User: The target is a bacterial methyltransferase domain-containing protein: MDTIVYLKNMLRDKQVASFTPTSIFGIKKVCDKIDFRKKNVIIEYGPGTGVFTRYLLDNLTPDSTIILIERNVEFVNILQNAFRDPRLVIYHESAENVVELLARSSIKNADYIISGIPFSFLPHPLRNTIVKKSAECLRPGGKFLAYQTFFQLDKFLKDYLDMHFKKVRTEFCIRNAPPIRIFEAIK

The starting design is a 67-residue minibinder: GLTPAQREQVLIHAQHFKRDVDARRKYGGLSEEDLQEMKDKFYDVFGALYGQENLDEIKEILNEVMQ

Predicted structure:
Amino acid sequence: MDTIVYLKNMLRDKQVASFTPTSIFGIKKVCDKIDFRKKNVIIEYGPGTGVFTRYLLDNLTPDSTIILIERNVEFVNILQNAFRDPRLVIYHESAENVVELLARSSIKNADYIISGIPFSFLPHPLRNTIVKKSAECLRPGGKFLAYQTFFQLDKFLKDYLDMHFKKVRTEFCIRNAPPIRIFEAIK
Amino acid sequence: GLTPAQREQVLIHAQHFKRDVDARRKYGGLSEEDLQEMKDKFYDVFGALYGQENLDEIKEILNEVMQ
């Protein structure tokens, strides 16, 4: 989905503001941090229309699993119609419920969590809860990978990552449309 | 000056910036220092993308959106 369509949806529907748009440049830069050569359990927060999701499915092994957590029912419907892949599980839920949802899928932990949620739109306690529960769901050495709009300050997301993860790295992807800031937090 | 395509991109992202600021004021407050730092990041990125000679126009677009 292009940036104009995303912004129009945000303006008309509060529920649509559940994901950060990104392009192939941003997707590739995030996915360079993923080892696709092995079986993976991946959780994606805020997949939107599934542009990132499709890239993941195209690169994952047949025995891998992707769990999508999407709060916006319109995007859930789009995702359900767009994908008929047995590796994909879609939950119409908030990311704060990730521990319960992983258990519902009979999975102990994830290798990666990828987040397109715009954390700046969330209350401070919810940011902390999502980040804390994300760290709990990851295996040792697993990664929380996030992308946000480029103007985000450390206090909006990075500070919460620093509280719950062993190591946090950030970088900009200026060539992305829109420009984004990428976070890599290692459990 | 900015091309029409560049101006459109600056406008789109300025509108996203405003919505982020409005949300932060609603949920957690936003200091004047934080707001200025966010604006400086906006100017730095678009100045690098579209040329430093266009900074005045970039700033004008953001200021108009933020009104």

How does it sit on the target?

Expert: All structures and outcomes here are computed, with no affinity measured. The binder uses two helices. On the first, Asp20 hydrogen-bonds to target Ser120 and Gln152, while His13, Phe17 and Ala23 meet nonpolar side chains. The second lies along target Phe150, Phe151 and Leu153, and its Asp34 forms a salt bridge with target Lys155.

User: What does D34W do in the second helix?

Expert: This candidate is predicted to bind far worse, so the start remains the working design. Tryptophan cannot replace aspartate's salt bridge to target Lys155 and may be too bulky beside Leu153. Its placement is too uncertain to describe new contacts.

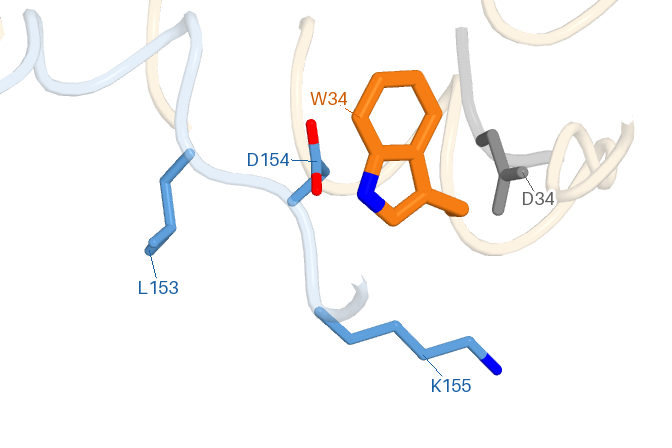
D34W beside target Leu153, Asp154 and Lys155, with the old side chain gray, the new one orange and target residues blue. Each close-up shows one of several predicted models, with close polar atoms joined by dashes; the text counts only contacts that most of the models share.

User: And D20Y, in the first helix?

Expert: It is predicted to bind better and becomes the working design. Tyr20 keeps a hydrogen bond to target Ser120, loses the one to Gln152, and rests against Phe19, Phe121, Thr149 and Phe151. The binder shifts, bringing its Arg19 and Ala23 onto target Phe19. A ring probably suits these aromatic surroundings better than a charge.

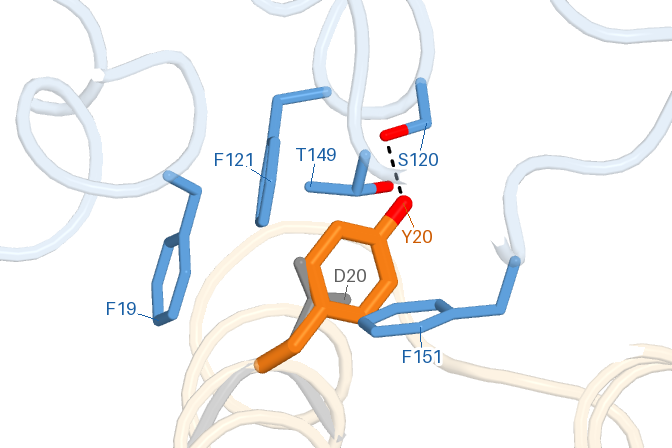
D20Y, with the old binder overlaid on the new pose, among target Phe19, Ser120, Phe121, Thr149 and Phe151.

User: What about D22E+E37K+V45F, spanning both helices?

Expert: The combination is predicted to bind far better, and all three carry forward. Binder position 22 still has no stable contact, and 37 still touches target Leu153. Val45 met target Phe150 and Phe172, whereas Phe45 also reaches Ile174 and Pro179. Fuller hydrophobic packing may help, though no substitution can take sole credit.

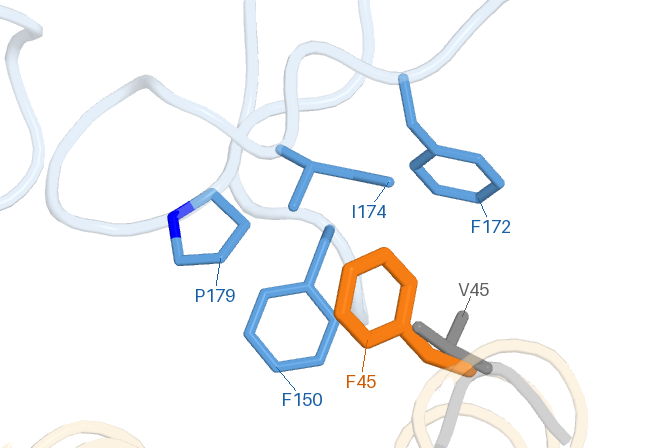
V45F with target Phe150, Phe172, Ile174 and Pro179.

User: How does R19A in the first helix fare?

Expert: Predicted binding is about the same, so Arg19 stays. Arginine only grazes target Gln15 and Phe19, and alanine still brushes Phe19, suggesting there is little to lose.

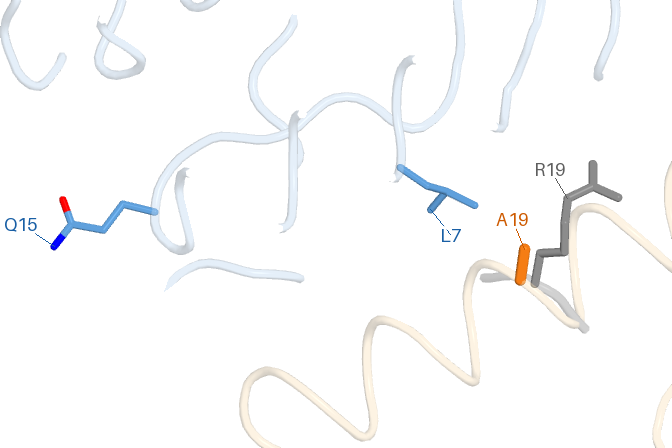
R19A near target Leu7 and Gln15.

User: What happens with F45D in the second helix?

Expert: It is predicted to bind far worse and is dropped. Asp45 keeps target Phe150 and gains a salt bridge to Arg181, but loses Phe172, Ile174 and Pro179. The charge pair apparently cannot make up for a ring covering this hydrophobic patch.

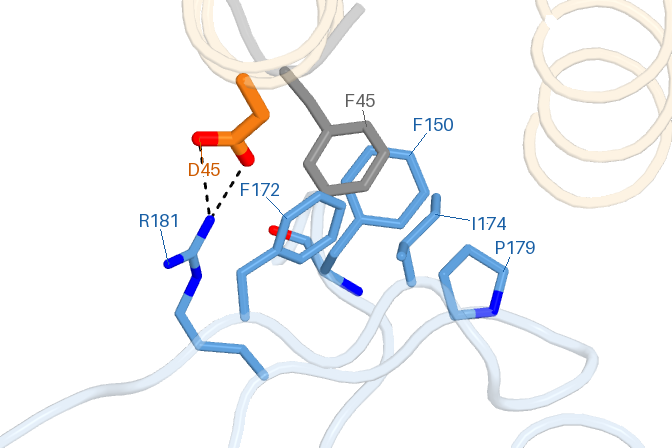
F45D with target Phe150, Phe172, Ile174, Pro179 and Arg181.

User: And nearby Y43F?

Expert: The prediction hardly moves, and Tyr43 remains. Neither ring makes a lasting target contact, which probably explains why the hydroxyl matters little.

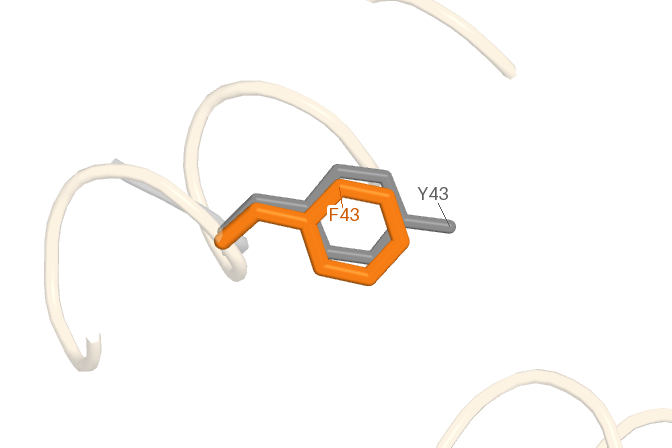
Y43F, with no target residue close enough to draw.

User: What does H13S do in the first helix?

Expert: This candidate is predicted to bind far better and takes over as the working design. His13 touched target Phe150, Pro178 and Pro179, while serine touches only Phe150. Binder Gln9 now meets target Pro179 and hydrogen-bonds to the backbone of Ile174 and Asn176, although binder Phe45 leaves Ile174. The smaller residue may let the helix settle against this target loop.

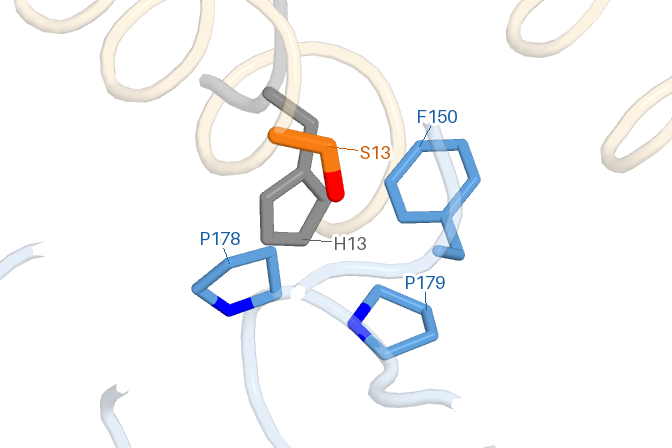
H13S beside target Phe150, Pro178 and Pro179.

User: What about Q9L, one turn away?

Expert: Predicted binding is essentially unchanged, so Gln9 is kept. Leucine gives up both backbone hydrogen bonds but lies against target Ala177 and Pro179, and binder His16 gains a hydrogen bond to the backbone of target Phe19. Either these compensate, or glutamine's bonds contribute little.

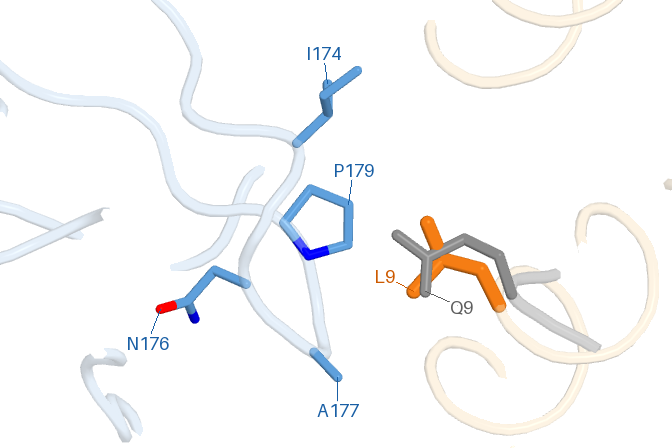
Q9L with target Ile174, Asn176, Ala177 and Pro179.

User: And F17M, on the same helix?

Expert: It is predicted to bind about as well, and Phe17 stays. Both side chains lean on target Phe151, so a flexible hydrophobic residue seems able to stand in for the ring.

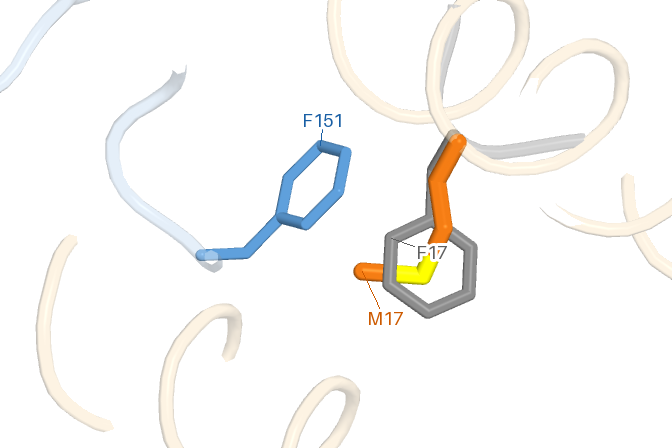
F17M beside target Phe151.

User: How does K37R in the second helix compare?

Expert: The two come out level in predicted binding, leaving Lys37 in place. Arginine preserves the contact with target Leu153 and brings its positive charge near target Lys155, with no evident net cost.

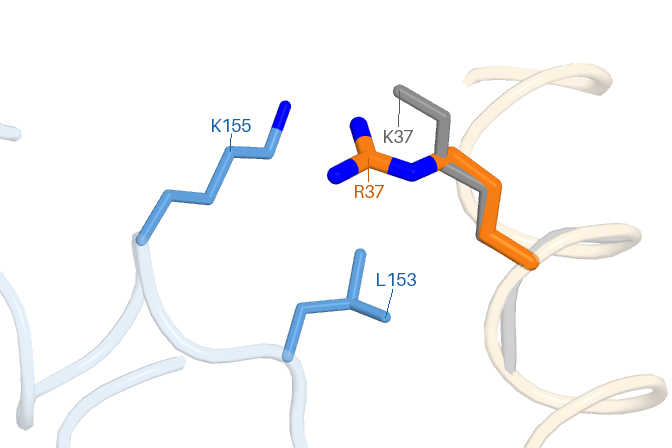
K37R near target Leu153 and Lys155.

User: What about F42Y, further along?

Expert: No real change is predicted, and Phe42 remains. Either ring sits against target Phe150, and the added hydroxyl finds no new partner.

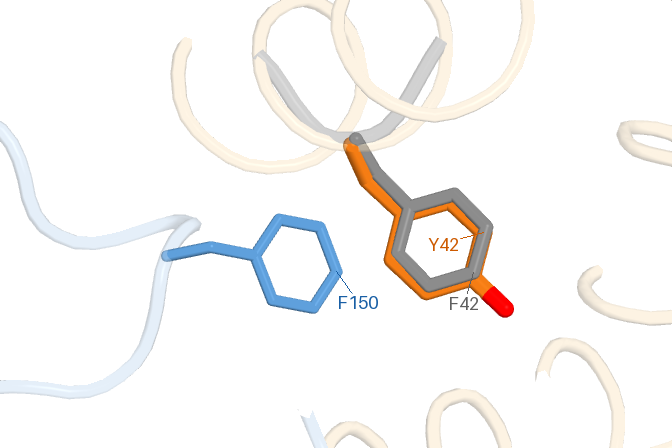
F42Y beside target Phe150.

User: And F46Y, a turn beyond that?

Expert: It is predicted to bind similarly, so Phe46 stays. Tyrosine holds target Phe150 but loses Pro179, while binder Phe45 regains target Ile174. Binder Gln9 loses its loop contacts, again suggesting that its hydrogen bonds are dispensable.

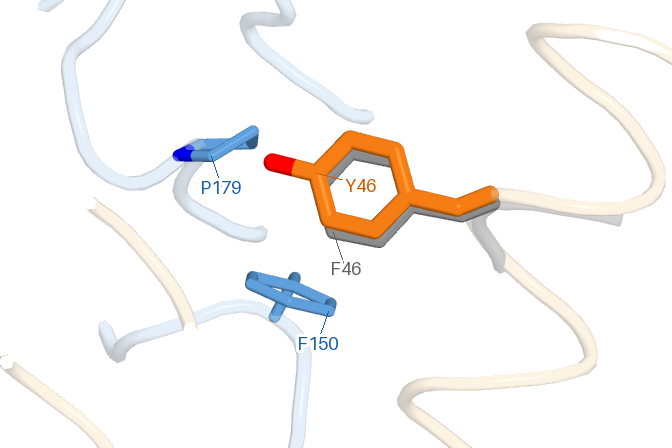
F46Y with target Phe150 and Pro179.

User: What does S13M+G28I+D34I do across the helices and their connecting loop?

Expert: This candidate is predicted to bind far worse and is set aside. Met13 trades target Phe150 for Pro178 and Pro179, and binder Gln9 comes off that loop. Ile28 reaches target Phe121, where glycine only skimmed Tyr6. Ile34 loses the salt bridge to target Lys155. Bulk at 13 or lost charge at 34 could be responsible, but the three effects cannot be separated.

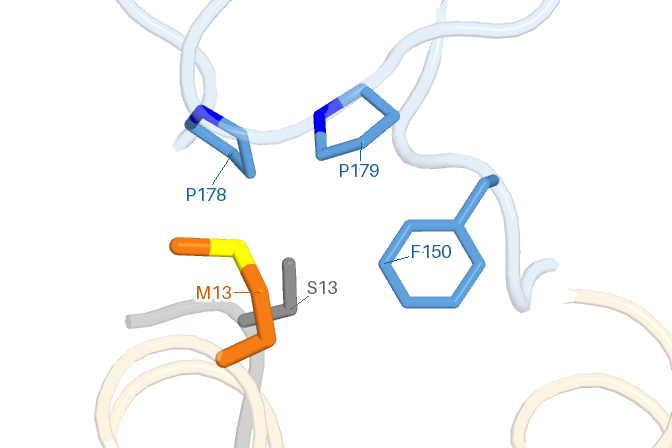
S13M beside target Phe150, Pro178 and Pro179.

User: How about Y27F, at the end of the first helix?

Expert: Predicted binding holds steady, and Tyr27 is retained. Phenylalanine loses the hydrogen bonds to target Tyr6 and Asp13 and the contact with Asn9, yet still nestles against Tyr6, Met10, Asp13 and Val16. The hydroxyl appears optional.

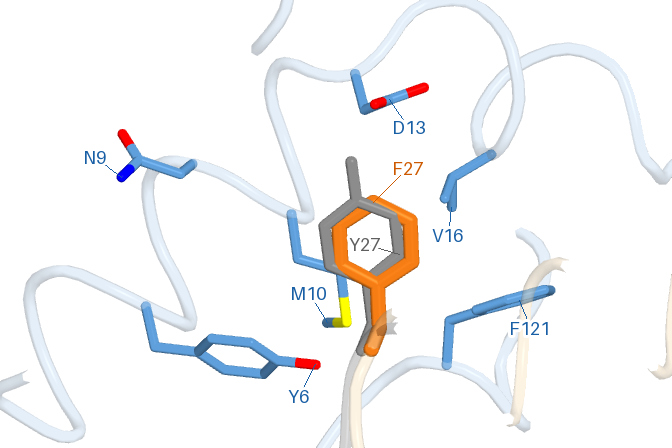
Y27F among target Tyr6, Asn9, Met10, Asp13 and Val16.

User: And F17T+K37M+F45Y, across both helices?

Expert: Together they are predicted to bind far worse, and none is kept. Thr17 still meets target Phe151, Met37 still meets Leu153, and Tyr45 adds target Ile174 to the old ring's partners. Binder Gln9 and Ile12 lose some loop contacts, but the contacts do not clearly explain so large a drop. Extra polarity against hydrophobic surfaces is one possibility.

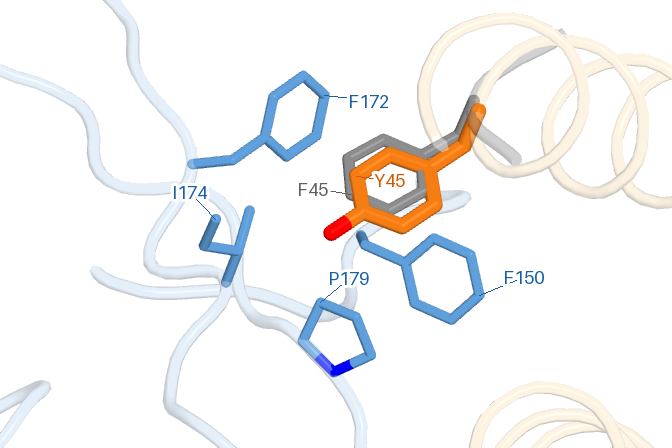
F45Y with target Phe150, Phe172, Ile174 and Pro179.

User: What happens with A23P in the first helix?

Expert: It is predicted to bind worse, so Ala23 stays. Alanine fits against target Phe19 and Phe121, while proline holds neither, and binder His16 loses target Phe19 and Pro21. Proline lacks the backbone hydrogen-bond donor a helix uses and may distort this stretch.

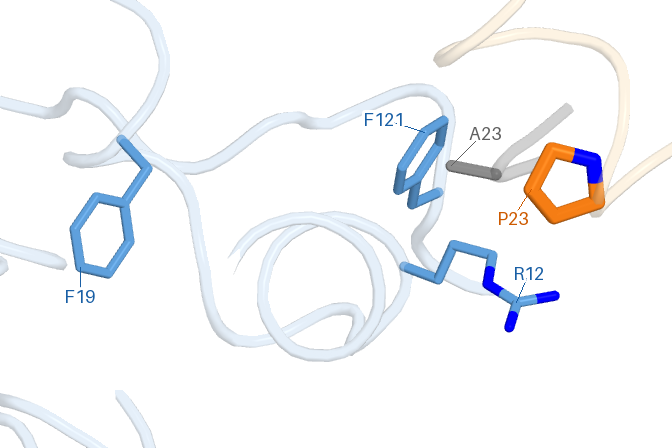
A23P near target Arg12, Phe19 and Phe121.

User: And M38W in the second helix?

Expert: With tryptophan, the candidate is predicted to bind worse, and Met38 remains. Both residues touch target Phe151, Leu153 and Phe156. Some contacts appear elsewhere, but binder His16 loses target Pro21 and Thr149, and binder Gln9 loses a hydrogen bond. The rigid ring may disturb the wider fit.

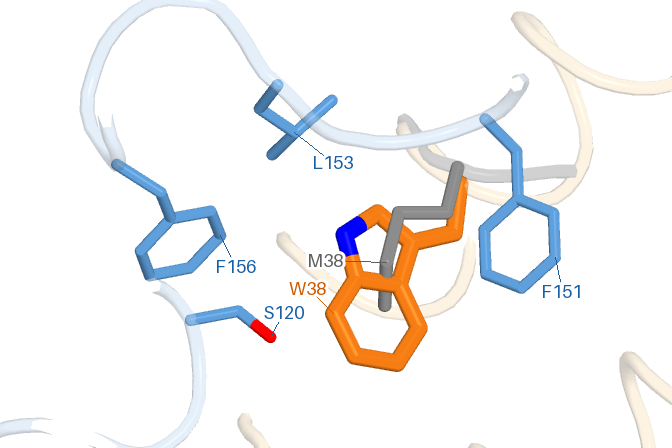
M38W with target Ser120, Phe151, Leu153 and Phe156.

User: What does R24Y do in the first helix?

Expert: It is predicted to bind worse, so Arg24 is kept. Tyrosine retains target Ser120 and Phe121, adds Phe156 and removes a like charge near Arg127, all of which looks favorable. Binder Ile12 loses target Ala177, but the contacts leave this result largely unexplained.

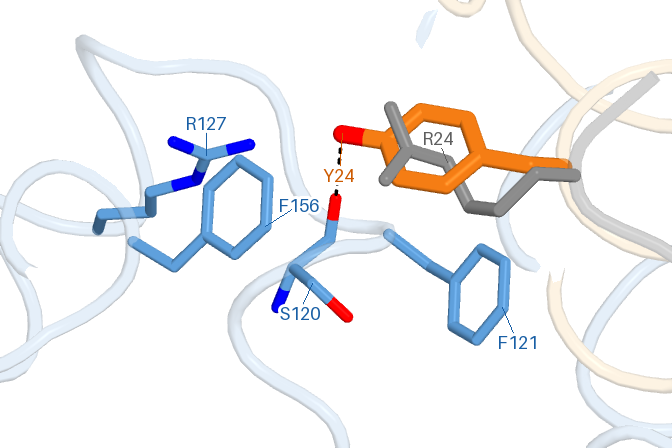
R24Y with target Ser120, Phe121, Arg127 and Phe156.

User: Which design is best overall?

Expert: The working design, carrying H13S+D20Y+D22E+E37K+V45F, is predicted to bind far better than the start. Its sequence is: GLTPAQREQVLISAQHFKRYVEARRKYGGLSEEDLQKMKDKFYDFFGALYGQENLDEIKEILNEVMQ

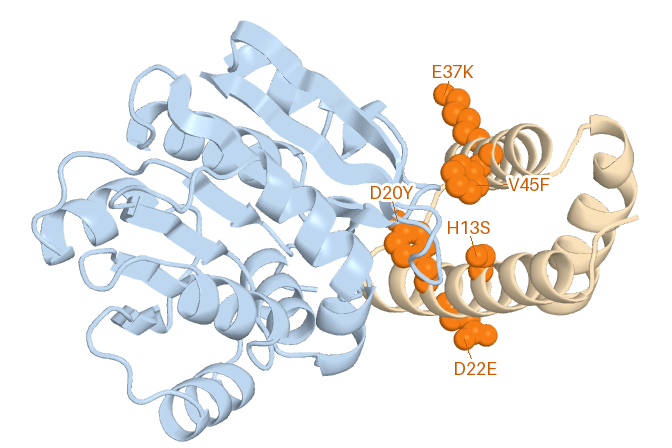
The whole final complex, with the target pale blue, the binder pale orange and side chains that differ from the start as orange spheres.

User: What does this target want from a binder?

Expert: The predictions favor broad hydrophobic coverage with a few polar links. Binder position 20 suits tyrosine, which lies among target Phe19, Phe121 and Phe151 while hydrogen-bonding to Ser120. Position 45 suits phenylalanine, against target Phe150, Phe172 and Pro179. At position 13, small serine is favored over histidine.

Around these, the predictions support keeping binder Ala23, Arg24 and flexible Met38, and probably Asp34 opposite target Lys155. Binder His16 and the ring at 27 also make broad contact, though His16 is never varied. Conservative substitutions at 17, 27, 37, 42 and 46 are tolerated without gain.

The things to avoid in the binder are a negative charge at 45, proline at 23, tyrosine at 24, and tryptophan at 34 or 38. Added bulk seems useful only where the target's nonpolar surface has room for it.